A binder at this site on a VapC family toxin from Hymenobacter had to satisfy two kinds of chemistry at once. The largely helical surface mixed leucines, a methionine and a tyrosine, which favor being covered, with glutamines, acidic side chains and loop backbone, which need hydrogen-bond partners once water is displaced. All structures and outcomes here came from computer prediction and may not match real binding.

Target: MSPTLLDTDTLSLLLRQQPTVDSRAYEYMQVQGVLQFSIITYYESLSGLLYRDARQQLRQFQQLVALHEIVPLTTESVAISARIEADLRSRGQSIGPTDTLIAGIALANNLQLATNNTRHFSRIEGLQLVNWTQ

Starting nanobody: QVQLVESGGGLVQAGGSLRLSCAASGYTEDIAIMGWFRQAPGKEREGVAAMYIIIGWRLYADSVKGRFTISRDKGKNTVYLQMDSLKPEDTATYYCAARDLGKTARKYAHWGQGTQVTVSS

In silico complex, binder last:
């Protein structure tokens, strides 16, 4: 399996132990060693868990953080995100700002993106997508 | 040092069941994941099942989902692999492995010697 960045929704399904996503994550880890998710996904996941006071899921999330990789924002990834946003806006096809930031991180690091929101991310040229729900 | 000892392997007929055990001893406080791998002759070693020790999260390879169950003894560093509805293609040497807590632990660092499982048709 190719190096892959998990989006926020895919990580959420993993935390809820969805059987198909869990199997894909396990298969991925046998090849790549660790899961990878962006600093944007870290923020979105942590803020949601804290808001809901979801103590069990927060424990699970913290163990994942301790055992896996967070991929940071960089000047390079943000520049890529800015070009994506400008291009999509010129075509009337803007996606949310966190999604463009996640895509920039994936592209800057030569990662494909695991997502089930293929409508938004398919608009981004050069971004390889996989869907771990299938 | 962590030592892992597998037991429970053997010969069983197709459709039968077997239960493997893996006892961890030594300095086990930093073990975060314990898992089962298998390797048939001439094949790559493959993961079968794994458990996050602290939170009890369980993961399975698609080829064994619904037939195999990983579990652990509460209060002990022993994990089990209950193998039901066994098929000849499950024939392999089964290894217990453990991965330590920590950002640099990308691989399972501790391995048992393996136990043979043979499923006859």
């Amino acid at each position: 399996m190719s190096p892959t960045l998990l989006d926020t929704d895919t990580l959420s399904l993993l935390l809820r132990q969805q059987p198909t996503v869990d199997s894909r994550a396990y298969e991925y880890m046998q090849v790549q060693g660790v899961l990878q998710f962006s600093i944007i996904t870290y923020y979105e996941s942590l803020s949601g868990l804290l808001y809901r006071d979801a103590r069990q899921q927060l424990r699970q999330f913290q163990q994942l953080v301790a055992l896996h990789e967070i991929v940071p924002l960089t000047t390079e990834s943000v520049a890529i995100s800015a070009r994506i946003e400008a291009d999509l806006r010129s075509r009337g096809q803007s996606i949310g700002p966190t999604d463009t930031l996640i895509a920039g991180i994936a592209l800057a690091n030569n990662l494909q993106l695991a997502t089930n929101n293929t409508r938004h991310f398919s608009r981004i040229e050069g971004l390889q997508l996989v869907n771990w729900t299938q | 040092q962590v030592q892992l000892v597998e037991s429970g392997g053997g010969l069983v007929q197709a459709g039968g069941s077997l239960r493997l055990s893996c006892a961890a001893s030594g300095y086990t406080e930093d073990i975060a994941i314990m898992g089962w791998f298998r390797q048939a002759p001439g094949k790559e070693r493959e993961g079968v099942a794994a458990m996050y020790i602290i939170i009890g999260w369980r993961l399975y390879a698609d080829s064994v989902k619904g037939r195999f169950t990983i579990s652990r003894d509460k209060g002990k560093n022993t994990v089990y692999l209950q193998m039901d509805s066994l098929k000849p293609e499950d024939t392999a040497t089964y290894y217990c492995a453990a991965r330590d807590l920590g950002k640099t632990a990308r691989k399972y660092a501790h391995w048992g010697q393996g136990t043979q499982v043979t499923v006859s048709s």

Residues are numbered sequentially along each chain, with no antibody scheme. The nanobody met the target through its three CDR loops and part of its framework. Every swap was made in the binder and compared with the reference, the best design up to that point.

## Round 1: A32L

A32, in CDR1, rested against the target's L67. A32L was likely a large setback. The variant could not be placed confidently on the target. Two leucines can pair well, but there may have been room here for little more than a methyl group.

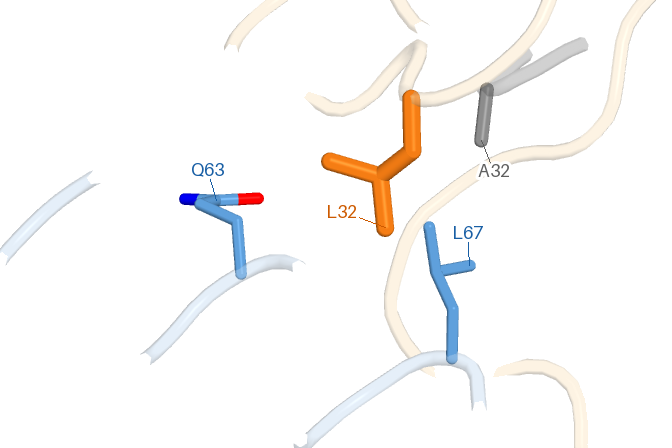
A32L beside target Q63 and L67, with the old side chain gray, the new one orange and target residues blue. The close-ups each come from a single predicted structure, whose polar contacts are dashed; only those that persist from model to model count as bonds in the text.

## Round 2: Y52W and R99S

Y52, in CDR2, lay against target Q63 and L67 and hydrogen-bonded to H68, while R99, in CDR3, bonded to the backbone of target G33 and L67. Predicted affinity following Y52W and R99S turned out far lower. No reliable pose emerged. Tryptophan lacks tyrosine's hydroxyl and serine lacks arginine's reach, so either could have cost hydrogen bonds.

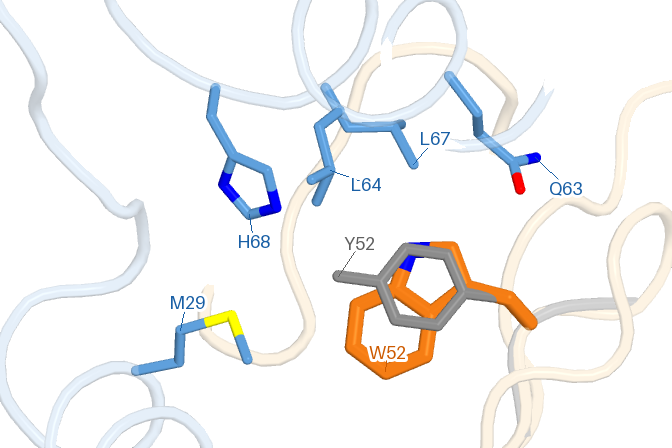
Y52W, laid onto the reference pose, with target Q63, L67 and H68.

## Round 3: Y52S and W57L

This round paired Y52 with another CDR2 aromatic, W57, which covered target L14, Q17 and L64. With Y52S and W57L introduced, modelled affinity fell steeply. The binding geometry became uncertain. Removing both rings probably left too little surface against the target's leucines, though the two effects could not be separated.

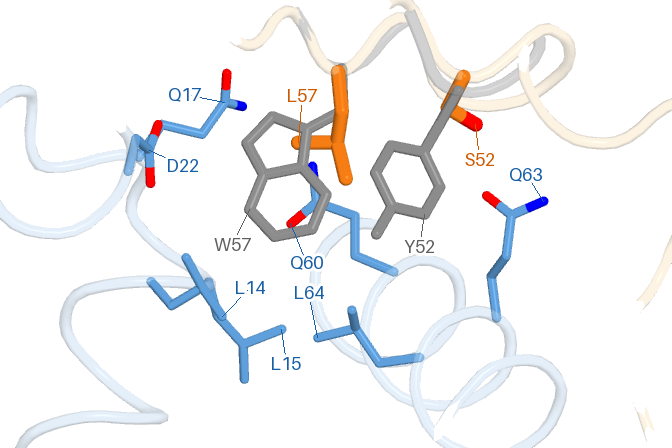
Y52S and W57L, laid onto the reference pose, with target L14, Q17, Q63 and L64.

## Round 4: A50Y and L59I

In CDR2, A50 and L59 both touched the target's Y26, and L59 also met D22. Against the reference, the A50Y and L59I variant lost heavily on predicted affinity. It had no dependable pose. The neighboring binder residues V48 and A49 hydrogen-bonded to Y26 through their backbone, a close approach that a bulky ring might have blocked. Isoleucine's different branching may also have mattered.

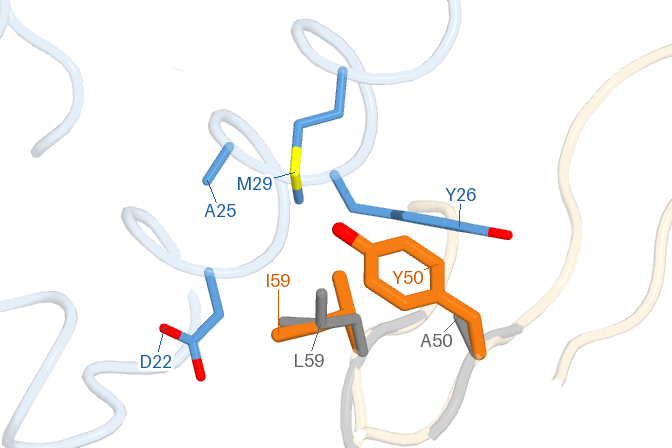
A50Y and L59I, laid onto the reference pose, with target D22, Y26 and M29.

## Round 5: Y52N

Y52, with its contacts to target Q63, L67 and H68, now changed alone. Y52N was likely a major setback. The prediction settled on no convincing complex. Asparagine can hydrogen-bond, but it is short and polar, and presumably could neither cover L67 nor reach H68 as tyrosine had.

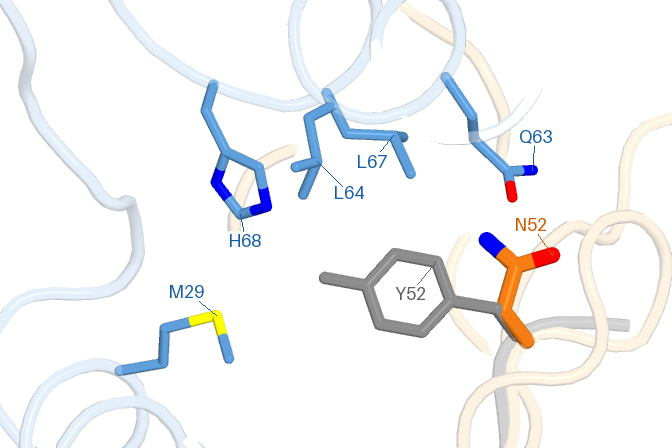
Y52N, laid onto the reference pose, with target Q63, L67 and H68.

## Round 6: L59Y and D100P

L59 lay against target D22 and Y26, whereas D100, in CDR3, only grazed L67. Computed affinity following L59Y and D100P turned out essentially unchanged, and neither swap was kept. Y59 held the same partners, and P100 made no lasting contact. Nearby, the binder's I54 gained target Q63, I55 lost Q60, and W57 traded L14 for L15 and Q60. Position 59 apparently had room for a ring, with no net benefit in this pairing.

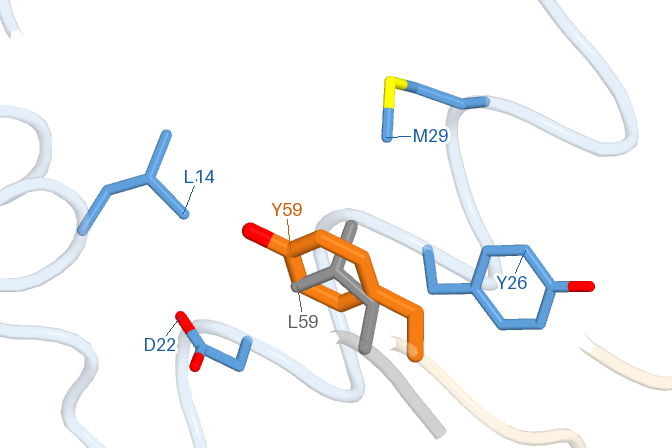
L59Y with target D22, Y26 and M29.

## Round 7: K103Y and R106K

In CDR3, K103 brushed target A66, while R106 leaned on V34 and formed a salt bridge with E69. With K103Y and R106K introduced, expected affinity fell. The variant's placement was unreliable. Lysine keeps the charge but lacks arginine's broad, hydrogen-bonding guanidinium group, which may have mattered at E69. The new tyrosine could also have been responsible.

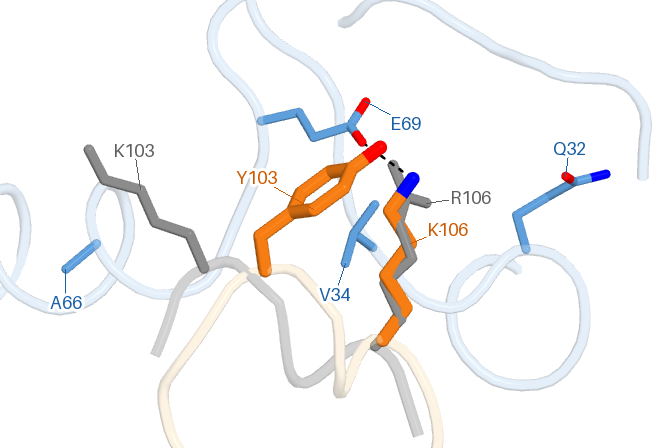
K103Y and R106K with target V34, A66 and E69.

## Round 8: L59P and R106I

These swaps replaced L59, against target D22 and Y26, and R106, against V34 and E69. The L59P and R106I variant lost to the reference by a wide margin on predicted affinity. No trustworthy pose was found. Isoleucine cannot form a salt bridge, and proline may have distorted the strand carrying position 59.

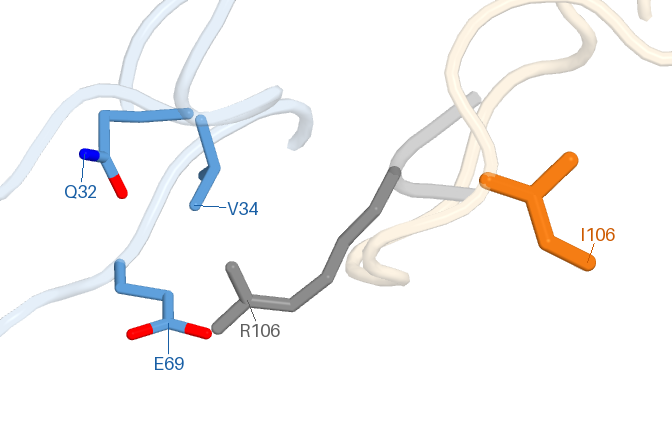
R106I with target Q32, V34 and E69.

## Round 9: I54V and W57F

I54, in CDR2, barely reached target Q63, and W57 covered L14, Q17 and L64. Together, I54V and W57F were likely an improvement, and the variant became the reference. V54 now sat against Q63, while F57 kept Q17 and exchanged its other partners for L15 and Q60. Two smaller, still hydrophobic side chains may have let the loop seat better, but neither could be credited alone.

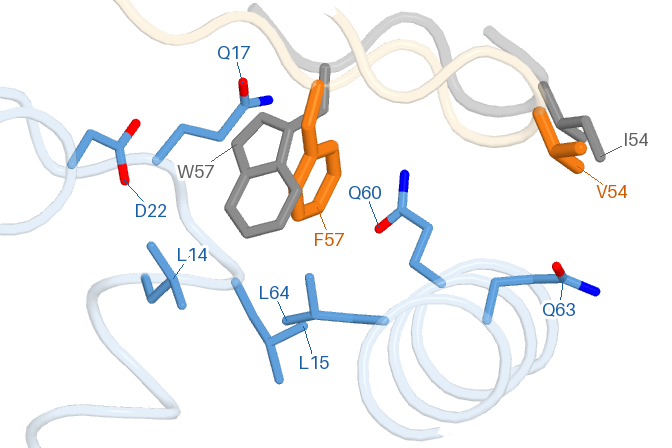
I54V and W57F with target L14, L15, Q17, Q60, Q63 and L64.

## Round 10: F57V and R106F

F57 touched target L15, Q17 and Q60, and R106 was the partner of V34 and E69. Predicted affinity following F57V and R106F turned out much lower. The complex could not be modelled with confidence. Valine was probably too short to span the ring's patch, and phenylalanine offered E69 no countercharge. Either loss might have sufficed.

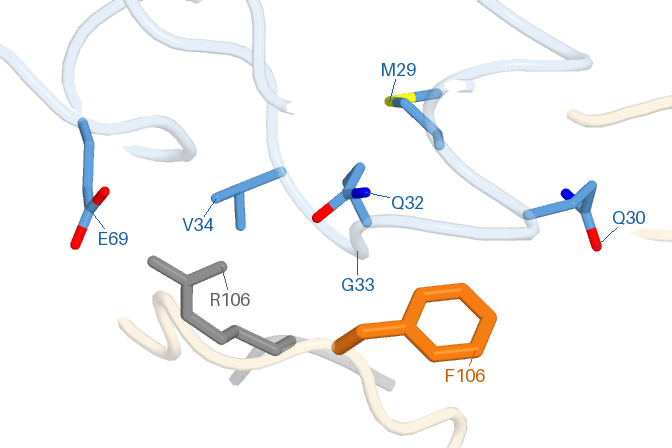
R106F with target Q32, V34 and E69.

## Round 11: A50N

A50 presented just a methyl group to the target's Y26. With A50N introduced, computed affinity dropped sharply. No clear pose remained. This lone swap supported the idea of a tight spot, where a larger, polar amide would crowd Y26 or be buried without a partner.

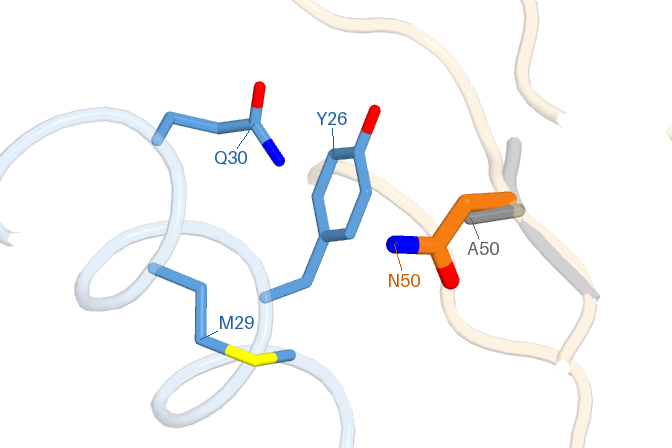
A50N with target Y26, M29 and Q30.

## Round 12: Y52P

In the current reference, Y52 lay on target L64 and L67 and still bonded to H68. Against that design, the Y52P variant lost badly on modelled affinity. Its position on the target was unresolved. Proline removed both ring and hydroxyl and may also have bent CDR2. Like the earlier replacements, it suggested a need for tyrosine's particular shape and polar tip.

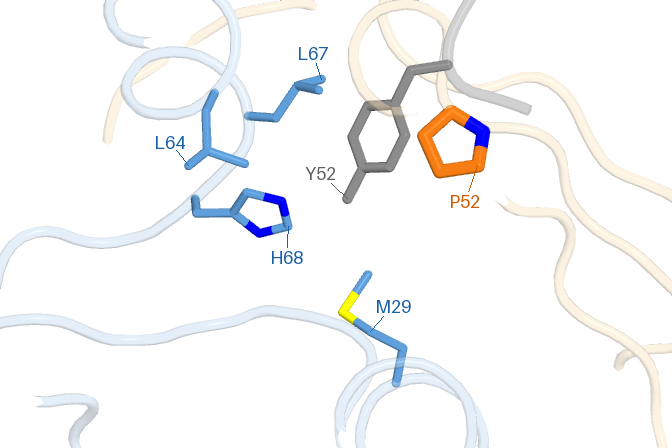
Y52P with target L64, L67 and H68.

## Round 13: I33Y

I33, in CDR1, now made only glancing contact with target M29. I33Y was likely a severe setback. The variant yielded no credible pose. So faint a contact did not explain the result, although a tyrosine might have crowded the interface or the binder's own loops.

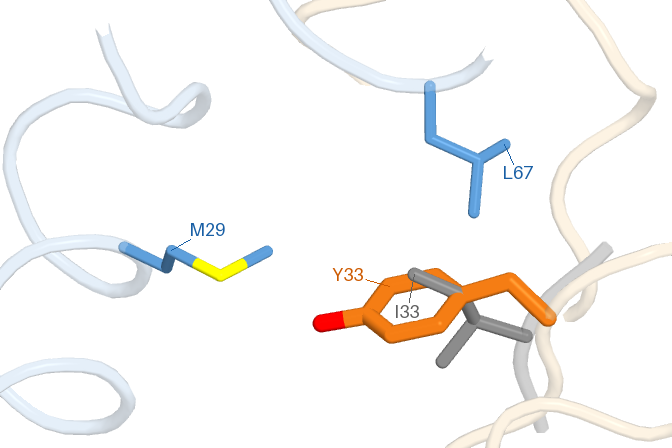
I33Y with target M29 and L67.

## Round 14: A50S and I55W

A50 touched target Y26, and I55, in CDR2, nestled against Q60 and Q63. Expected affinity following A50S and I55W turned out far lower. The docking was again uncertain. Serine may have put an unsatisfied hydroxyl beside Y26, or tryptophan may have been too bulky for the space by the glutamines.

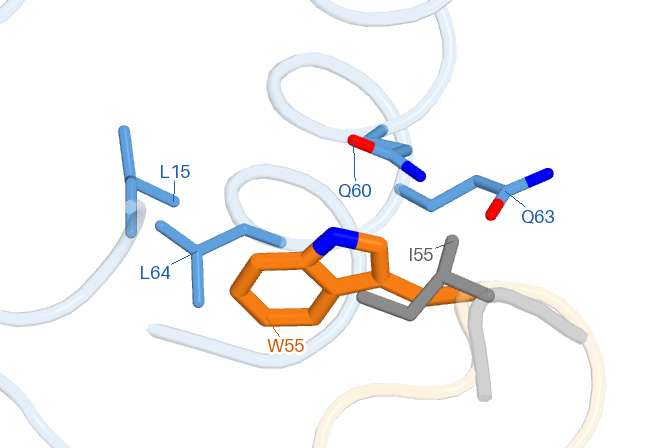
I55W with target L15, Q60, Q63 and L64.

## Round 15: A32G

The binder's A32 still rested on target L67. With A32G introduced, predicted affinity rose, and the swap was carried forward. G32 barely met L67, so added contact was not the explanation. Considering the leucine of round 1, this position seemed to favor minimal bulk, and glycine may also have let CDR1 relax.

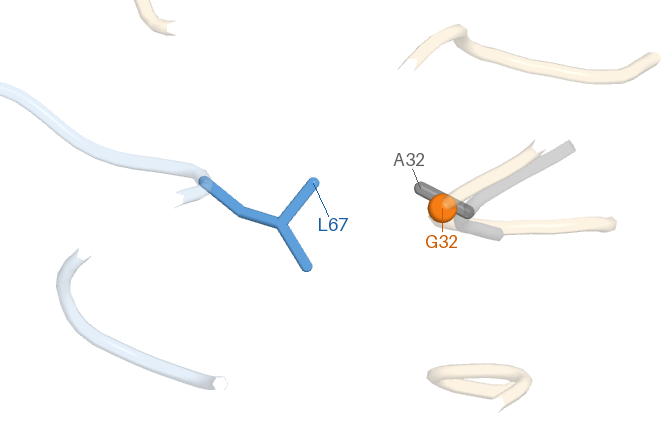
A32G with target L67.

## Round 16: R58T and K107F

R58, in CDR2, skimmed target Q17 and D22, and K107, in CDR3, had no consistent contact. Against the reference, the R58T and K107F variant won on computed affinity and took its place. T58 stayed as peripheral as the arginine, while F107 settled against target Q32 and G33. A flat ring can lie well on exposed backbone, making this a plausible source of the gain, but the swaps were never tested apart.

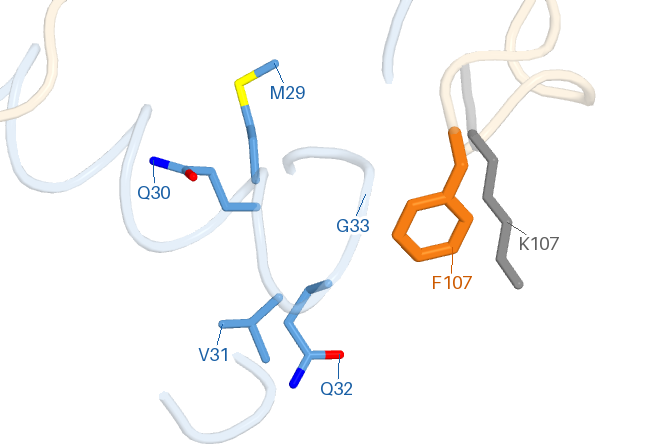
K107F with target Q32 and G33.

## Round 17: L101S and A105G

In CDR3, L101 pressed on target L67 and A105 grazed V34. L101S with A105G was likely a wash, and the reference stood. S101 only brushed L67, and G105 remained marginal at V34. The leucine contact seemed dispensable, unless the glycine offset its loss.

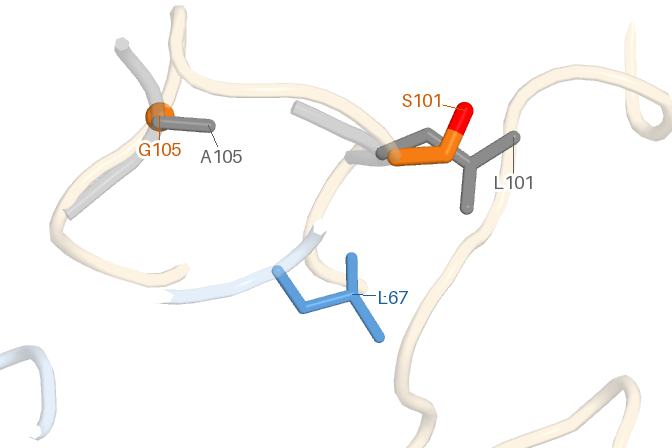
L101S and A105G with target L67.

## Round 18: G32P and K103G

The binder's G32 and K103 lightly touched target L67 and A66, respectively. Modelled affinity following G32P and K103G turned out much lower. P32 made closer contact with L67, but G103 had no stable partner, and the binder's V54 lost its hold on Q63. Proline's bulk and rigidity may have shifted the loops, consistent with the other swaps at 32, although K103G could have contributed.

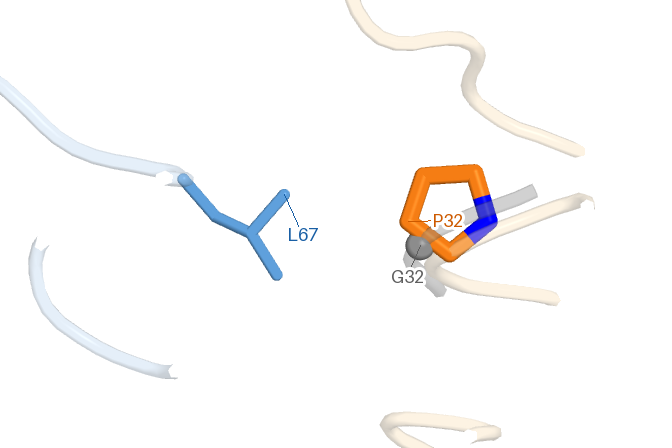
G32P with target L67.

## What this target wants from a binder

The best design was the reference from round 16, carrying A32G, I54V, W57F, R58T and K107F. It had a confidently modelled interface and far better predicted binding than the start.

Final nanobody: QVQLVESGGGLVQAGGSLRLSCAASGYTEDIGIMGWFRQAPGKEREGVAAMYIVIGFTLYADSVKGRFTISRDKGKNTVYLQMDSLKPEDTATYYCAARDLGKTARFYAHWGQGTQVTVSS

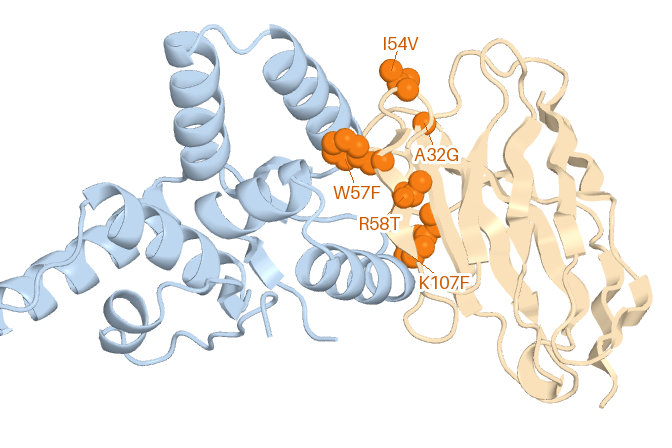
The final complex, with the target pale blue, the binder pale orange and side chains that differ from the start as orange spheres.

In CDR2, the predictions favored tyrosine at 52, covering target L64 and L67 and bonding to H68. They also favored an aromatic at 57, best as phenylalanine paired with V54, with I55 beside target Q60 and Q63. Position 59 accepted leucine or tyrosine against target D22 and Y26.

In CDR3, they favored keeping R99 for the target's backbone and R106 for E69, though neither was changed alone. F107, introduced with T58, extended the interface over target Q32 and G33. The framework supplied untested hydrogen bonds, from the backbone of residues 47 to 49 to target Y26 and Q30, and from D62 and K65 to target S23.

Small side chains were preferred at binder positions 32 and 50, glycine and alanine respectively. The predictions argued against bulk at 32, 33 and 50, against replacing Y52 and, less conclusively, against tryptophan at 55 or proline at 32 and 59.